# A minibinder against a Flavobacterium DUF1573 domain-containing protein

Target: MKKIVLGSFLLASLAACSNKPEVAEMKFETEVVKVDTINQGDVIDTAFVFTNTGNADLIIKSAKASCGCTVADYPKEAVAPGQIGKVYAKFNSSGKRGKSIKTITIEANTSKPFTFLKIETFIKSPKATIAASSDTLKKRPSNSLKSKILKPVK

Starting binder: SEYERYFRLMRRRIRRQERRFFRRLRRMRISDERKERIAEGINYYILKLRLMNQPFAEMVEKRANDDDLDDAIETLEREYRKALRRMRRLFQ

This is the structural model for those sequences.
């Protein structure tokens, strides 16, 4: 058997490669939604619109918010190349106040596997609580921070 | 600030875990192909943690309220522990 066939097969394989692997890409119209000041208890309900600008089906594996007061919903079906998808976010502002930044982490089968979406707003507290007094002066001792960061590494 | 310090320390914690997992992988007596698959898994979870830590740290610069910062820290700590469990499973 002539070795020409084996050599041609290897060369043909290398020459036939387009070097364009199939990959999904997720391009959002905006990754930040800025909402004007809201009253405590208001619900923000918004959507982040994206296009699959890649050449493979786009699969969102998860969408996780920075807090339990924010719910992220996303397409569970694959988003074909060139198609549009939406990530919905609801944020309930009950019990919250001040400048609010909520982050949603999207995990997907894209070349950059993680994308971060933000909702930015300001939450007015009710006037009836005398908010200008002791609560604004109370720089919280870092009890909650200490309990979250003082876990010794084993 | 205390929040700024937390996110700096978390960045160091993530880097230390990356080094620990790759050191463990280097010592394993397994095929190069399996080592490469495990390395890809470690890189994936370490990248996730780094990319979560950065935008949460930016919330401090933007003066997000303490409730949002506390919630972000709680989420990051939970995801950190999950990532460690997932990376440990890669070796099984």
């Amino acid at each position: 058997m002539k070795k020409i066939v084996l050599g041609s097969f290897l060369l043909a394989s290398l020459a036939a490669c387009s070097n364009k692997p199939e990959v999904a890409e997720m391009k959002f119209e905006t990754e930040v939604v800025k909402v004007d000041t809201i009253n405590q208890g208001d619900v923000i309900d918004t959507a982040f619109v994206f296009t699959n600008t890649g050449n493979a089906d786009l699969i969102i594996k998860s969408a996780k918010a920075s807090c339990g007061c924010t719910v992220a919903d996303y397409p569970k079906e694959a988003v074909a190349p060139g198609q549009i998808g939406k990530v919905y976010a609801k944020f309930n502002s009950s019990g919250k106040r001040g400048k609010s930044i909520k982050t949603i982490t999207i995990e997907a089968n894209t070349s950059k596997p993680f994308t971060f979406l933000k909702i930015e707003t300001f939450i007015k507290s009710p006037k009836a609580t005398i908010a200008a007094s002791s609560d604004t002066l109370k720089k919280r001792p870092s009890n909650s921070l200490k309990s979250k960061i003082l876990k010794p590494v084993k | 600030s205390e929040y700024e310090r937390y996110f700096r320390l978390m960045r160091r914690r993530i880097r230390r875990q990356e080094r620990r997992f790759f050191r463990r992988l280097r010592r394993m007596r397994i095929s190069d192909e399996r080592k490469e698959r495990i390395a890809e898994g470690i890189n994936y979870y370490i990248l996730k943690l780094r990319l979560m830590n950065q935008p949460f740290a930016e919330m401090v610069e933007k003066r997000a309220n303490d409730d949002d910062l506390d919630d972000a820290i709680e989420t990051l700590e939970r995801e950190y522990r999950k990532a460690l469990r997932r990376m440990r499973r890669l070796f099984q």

All structures and binding outcomes described here were predicted, and none was measured.

## Helices 2 and 3 of the binder

The first mutant swapped leucine 51 to proline and phenylalanine 56 to methionine. In helix 2, Leu51 had rested on target Phe114 and Phe116, and Phe56 on target Ser66 and Thr103. The resulting complex was likely looser than with the starting design, which remained the incumbent. Pro51 still reached both rings, but Met56 found no steady partner and binder Met52 lost target Phe116. Either helix strain from proline or the missing aromatic side chain could have been responsible.

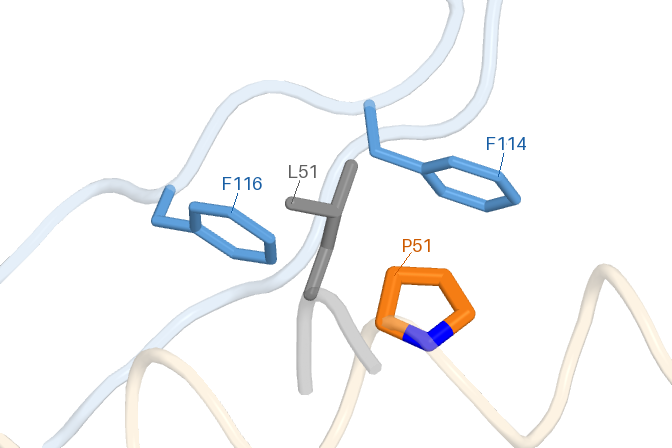
Leucine 51 to proline beside target Phe114 and Phe116, with the old side chain gray, the new one orange and target residues blue. In every panel, a dashed line is a polar contact in that particular model; a bond that most other predictions lack is treated as absent in the text.

Next, glutamate 58 to proline was paired with aspartate 68 to serine. Glu58 had formed a salt bridge with target Lys118, while Asp68, in helix 3, had engaged target Ser100, Lys102 and the Ile101 backbone. Predicted binding was far worse than the incumbent's. No reliable pose emerged. Proline lacks the amide hydrogen that a helix needs, making it a plausible but unproven cause.

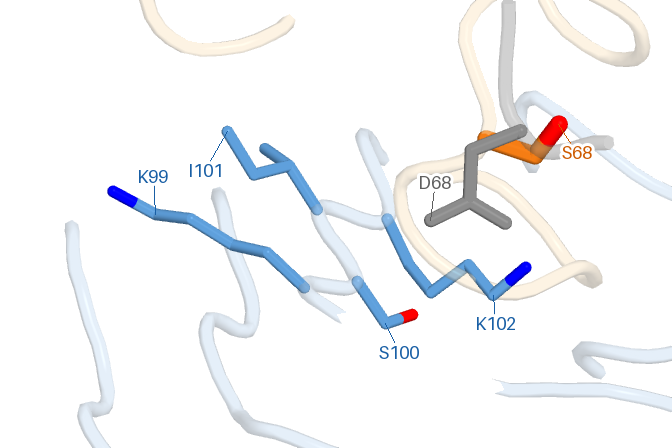
Aspartate 68 to serine, overlaid on the earlier pose, with target Lys99 to Lys102.

Another mutant combined arginine 78 to glutamate with lysine 82 to leucine in helix 3. Arg78 had no persistent target contact, and Lys82 lay near target Lys64. The pair likely favored complex formation and was carried forward. Neither new residue held a contact, so the gain may have come from reduced repulsion with the lysine-rich target.

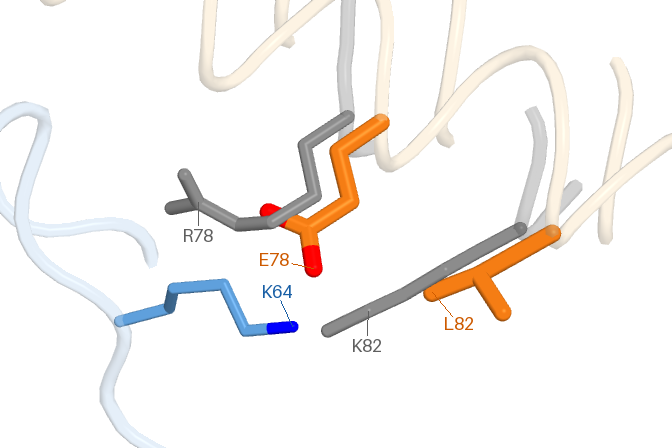
Lysine 82 to leucine and arginine 78 to glutamate, with target Lys64.

Aspartate 68 to serine was then combined with threonine 75 to serine. Asp68 had bound target Ser100 to Lys102, and Thr75 had hydrogen-bonded to the backbone of target Ser66. This variant was expected to bind more strongly and became the incumbent. Ser68 kept the backbone bond to target Ile101, whereas Ser75 only grazed the target. The binder shifted, its Asp67 gaining salt bridges to target Lys96 and Lys102 as its Glu58 and Asp71 lost theirs. Smaller side chains may have allowed a better fit, though neither swap was isolated.

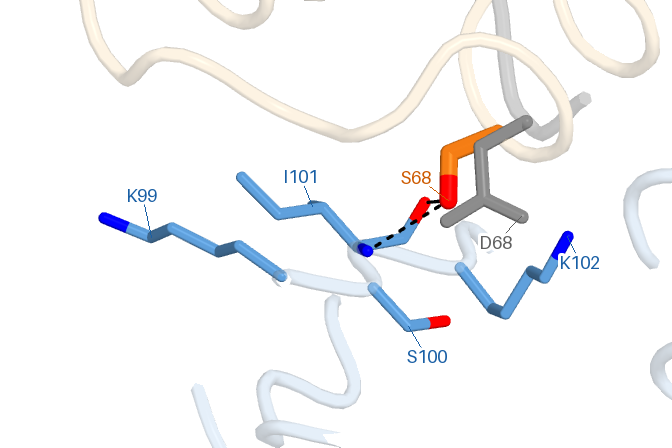
Aspartate 68 to serine beside target Lys99 to Lys102.

## Around the target's Lys99 strand

Asparagine 65 to aspartate altered the loop between helices 2 and 3, where the Asn65 side chain had hydrogen-bonded to the backbone of target Arg97 and Lys99. The modelled interface became much weaker. Asp65 kept the main-chain pairing with target Lys99 but lost both side-chain bonds, and binder Asp67 lost its salt bridges. An amide can donate hydrogen bonds to backbone carbonyls and a carboxylate cannot, which probably outweighed any attraction to the nearby positive charges.

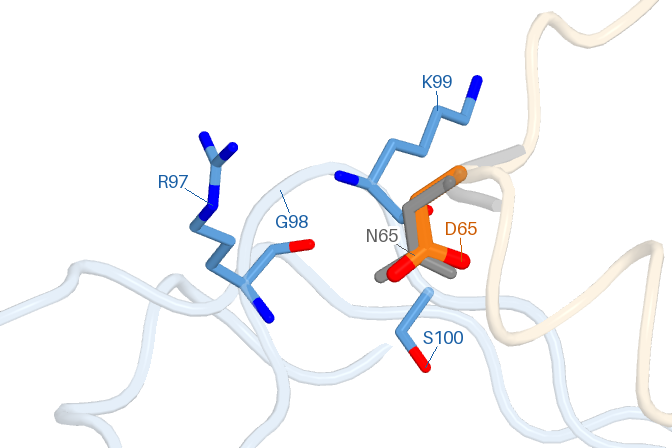
Asparagine 65 to aspartate beside target Arg97 to Ser100.

Serine 68 to alanine came with glutamate 74 to glutamine. Ser68 had bonded to the backbone of target Ile101, and Glu74 had brushed target Cys67. In the prediction, the swaps appeared to impair binding severely. The binder could not be placed with confidence. Losing the hydroxyl's hydrogen bond, a negative charge, or both may have been the cause.

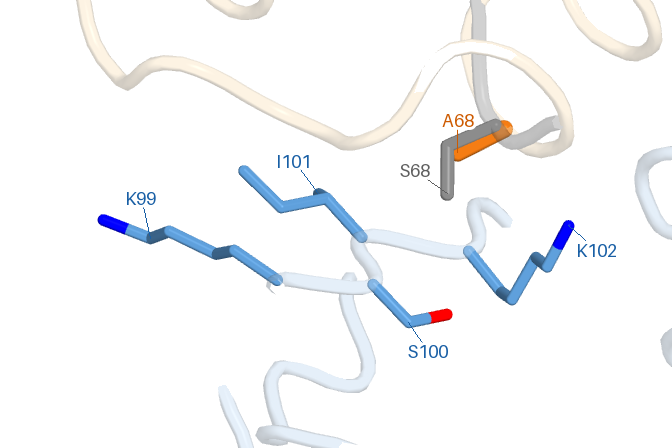
Serine 68 to alanine, overlaid on the earlier pose, with target Lys99 to Lys102.

The next mutant swapped methionine 59 to glutamine and serine 68 to aspartate, at two positions that contacted target Ile101. Its complex was likely much looser than the incumbent's. Gln59 hydrogen-bonded to target Thr103 and the Ile101 backbone, and Asp68 recovered its original contacts, while binder Asp67 lost its salt bridges. The new bonds may not have repaid the cost of burying a polar amide in place of methionine, although the swaps were not separated.

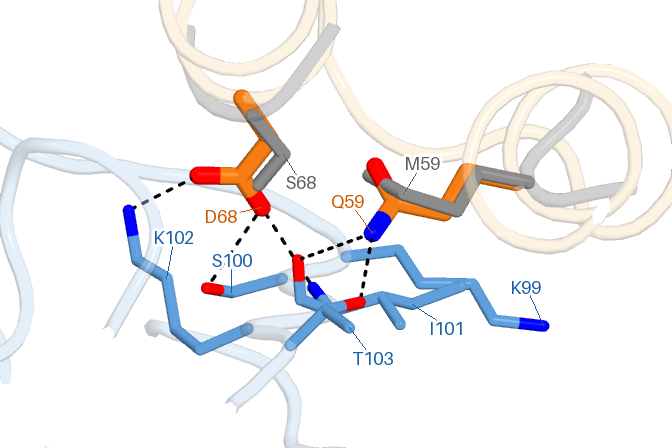
Serine 68 to aspartate and methionine 59 to glutamine, with the old binder overlaid on the new pose, beside target Lys99 to Thr103.

## The target's aromatic patch and nearby contacts

Proline 55 to valine changed a helix 2 residue that lay against target Phe116. Predicted binding was far better than the incumbent's, and Val55 was retained. It touched the same ring, and no contacts were added. Binder Leu47 left target Pro113, and binder Lys62 was no longer close to the like-charged target Lys118. Removing proline probably steadied the helix that presented the hydrophobic face.

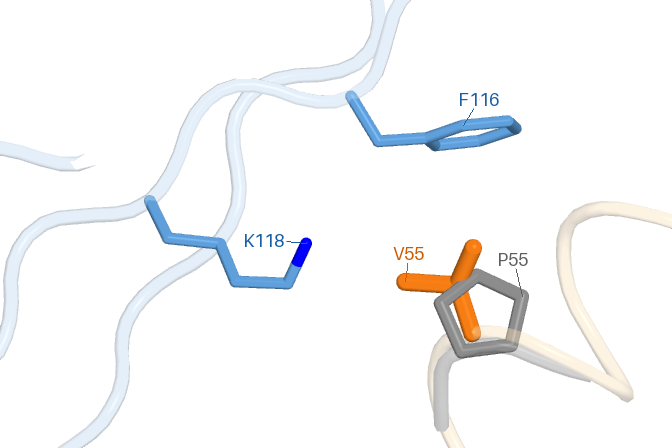
Proline 55 to valine, with the old binder overlaid on the new pose, beside target Phe116 and Lys118.

Leucine 51 to isoleucine was tested with arginine 63 to histidine. Leu51 had spanned target Phe114 and Phe116, and Arg63, in the loop, had skimmed target Lys99. The pair likely disfavored complex formation strongly. Ile51 reached only Phe116, and His63 settled on target Lys99 and Ile101, while binder Lys62 lost its hold on target Lys99, Ile101 and Glu120. A poorer fit to the rings or a rearranged loop could each account for this.

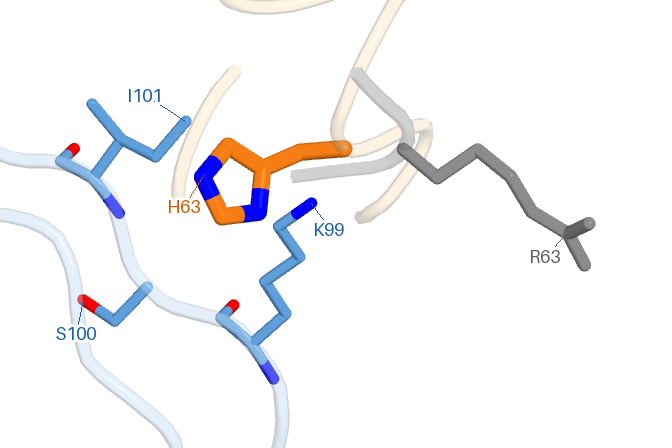
Arginine 63 to histidine beside target Lys99 to Ile101.

Methionine 52 to alanine shortened another side chain that rested on target Phe116. The variant was expected to bind far more weakly than the incumbent. Ala52 still touched the ring, but the binder shifted and its Asp67 lost target Lys96 and Lys102. A methyl group was presumably too small to cover the ring and hold helix 2 in place.

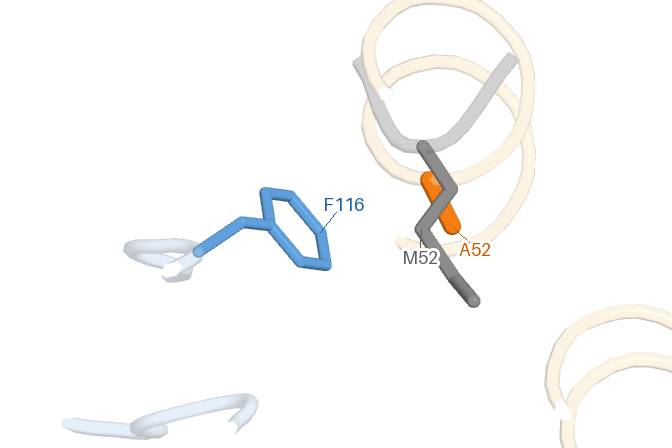
Methionine 52 to alanine beside target Phe116.

## Helix 1 and the flanking surfaces

Arginine 13 to histidine changed a helix 1 position with no lasting target contact. The modelled interface became neither stronger nor weaker, so the incumbent stayed. His13 lay against target Leu150 and hydrogen-bonded to its backbone, but this contact near the target's C-terminus was perhaps too peripheral to matter.

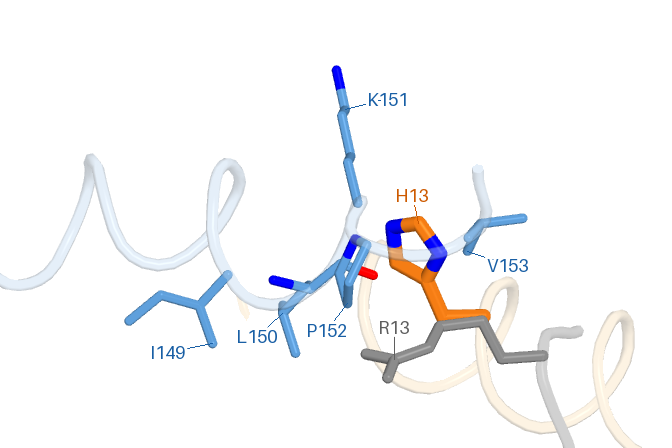
Arginine 13 to histidine beside target Ile149 to Val153.

Serine 75 to alanine removed a hydroxyl from a residue that only brushed target Ala65, Ser66 and Cys67. The swap appeared to have no effect on predicted binding and was not kept. Ala75 made no steady contact, suggesting that the serine had contributed little.

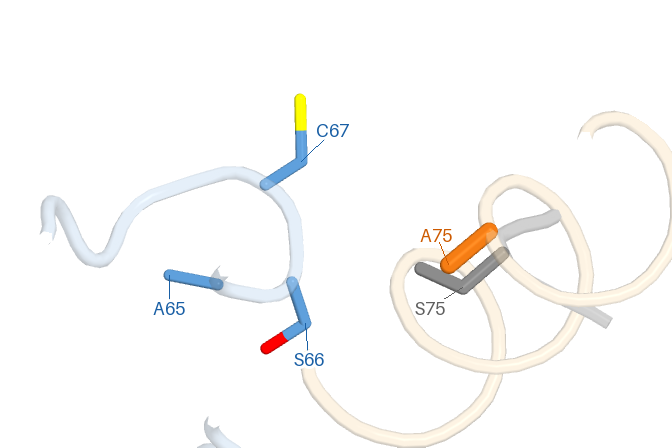
Serine 75 to alanine beside target Ala65, Ser66 and Cys67.

Valine 55 to glutamate was combined with lysine 62 to glutamate. Val55 had contacted target Phe116, while Lys62 had touched target Lys99 and Ile101 and paired with target Glu120. The complex was likely no different in strength from the incumbent's, which was retained. Both glutamates formed salt bridges with target Lys118, and Glu55 still lay on Phe116, but Glu62 now faced the like charge of Glu120. Gains and losses may have cancelled. Position 55 evidently did not require valine in this setting.

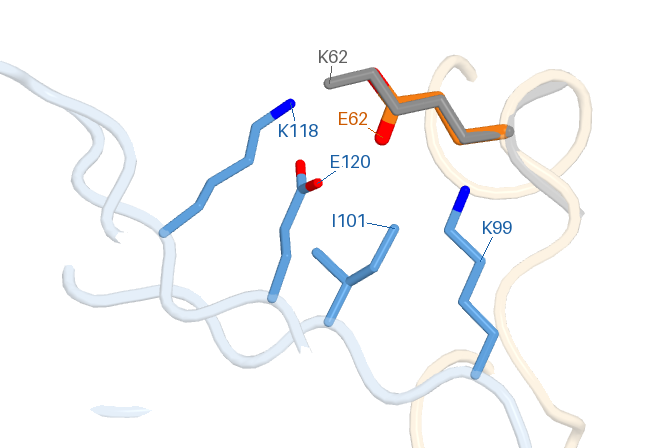
Lysine 62 to glutamate beside target Lys99, Ile101, Lys118 and Glu120.

## Helix 3 and the target's Cys67 loop

Aspartate 71 to proline was paired with serine 75 to lysine. Asp71 had rested on target Cys67 and formed a salt bridge with target Lys102, and Ser75 had made only glancing contacts. Predicted binding was far worse than the incumbent's. No dependable pose was obtained. Proline may have distorted helix 3 while removing the salt bridge, and Lys75 may have been repelled by the target's lysines.

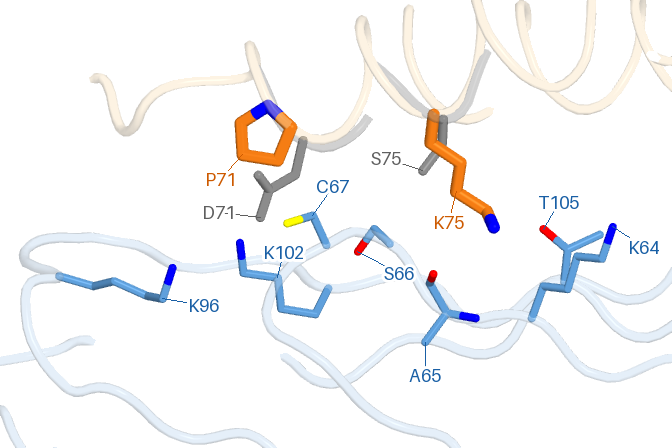
Aspartate 71 to proline and serine 75 to lysine, overlaid on the earlier pose, with target Lys64 to Cys67, Lys96 and Lys102.

A further mutant swapped tyrosine 6 to histidine and serine 68 to aspartate. Tyr6, in helix 1, had lain on target Ile149 and Leu150, and Ser68 had bonded to the target Ile101 backbone. The pair likely left complex formation unaffected and was not adopted. His6 made no steady contact. Asp68 kept the backbone bond and took over target Lys102 from binder Asp67, which suggested an even exchange.

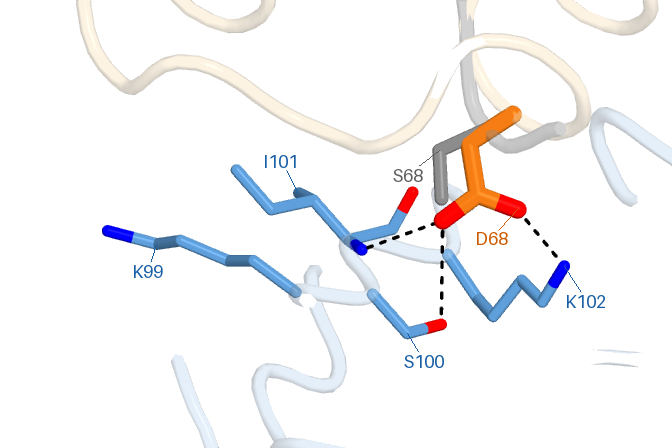
Serine 68 to aspartate beside target Lys99 to Lys102.

Serine 68 to aspartate was also tried with serine 75 to methionine, the serines having contacted target Ile101 and, faintly, target Ala65 to Cys67, respectively. This variant was expected to bind on par with the incumbent, which stayed. Met75 reached target Lys64 and Ser66, and Asp68 again replaced binder Asp67 at target Lys102. This repeated tolerance of Asp68 pointed toward Gln59 as the earlier liability, although that mutant still had Pro55.

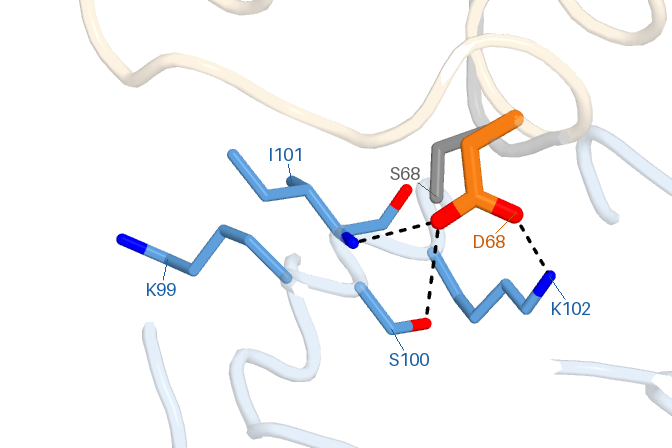
Serine 68 to aspartate with target Lys99, Ser100, Ile101 and Lys102.

Serine 75 to phenylalanine placed a ring where serine had skimmed target Ala65 to Cys67. The modelled interface was about as strong as before, and the swap was not kept. Phe75 lay against target Lys64, Ala65 and Ser66, while binder Leu51 lost target Phe114. Added bulk on this largely polar surface seemed to bring no net benefit.

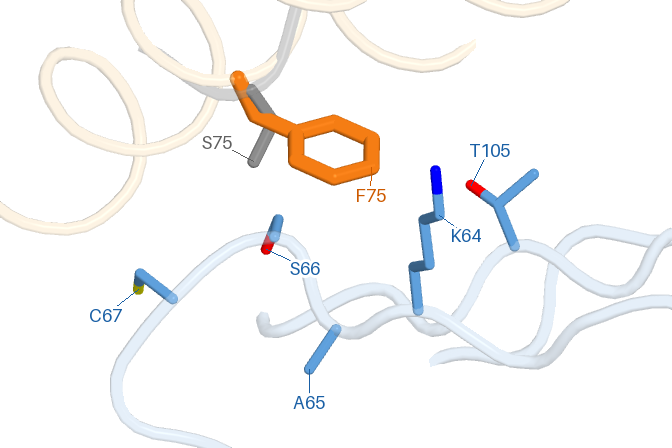
Serine 75 to phenylalanine beside target Lys64 to Cys67 and Thr105.

## The interface as a whole

The best design carried proline 55 to valine, aspartate 68 to serine, threonine 75 to serine, arginine 78 to glutamate and lysine 82 to leucine. It was predicted to bind far better than the starting design, with a confidently modelled interface.

Final binder: SEYERYFRLMRRRIRRQERRFFRRLRRMRISDERKERIAEGINYYILKLRLMNQVFAEMVEKRANDDSLDDAIESLEEEYRLALRRMRRLFQ

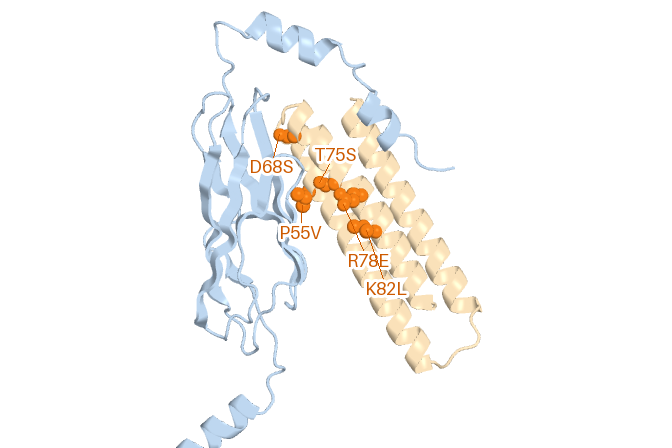
The final complex, with the target pale blue, the binder pale orange and side chains that differ from the start as orange spheres.

The predictions favored a proline-free helix 2 presenting sizeable hydrophobic side chains. Binder Leu51 and Met52 covered the target's Phe114 and Phe116 patch, with Val55 alongside, while binder Phe56 and Met59 met target Thr103 and Ile101. Of these, only Met52 and Val55 were supported by single swaps. Along the backbone of target Arg97 to Ile101, the models favored hydrogen-bond partners: an amide at binder position 65, and serine or aspartate at 68.

Around the target's lysines, acidic or neutral residues on helix 3 were preferred, although individual salt bridges seemed interchangeable. Binder position 75 accepted small and large uncharged residues alike, and the helix 1 contacts tested mattered little. The predictions argued against shrinking Met52 or placing aspartate at 65 and, less directly, against helical prolines, a polar residue at 59, alanine at 68 and positive charge on the target-facing side of helix 3.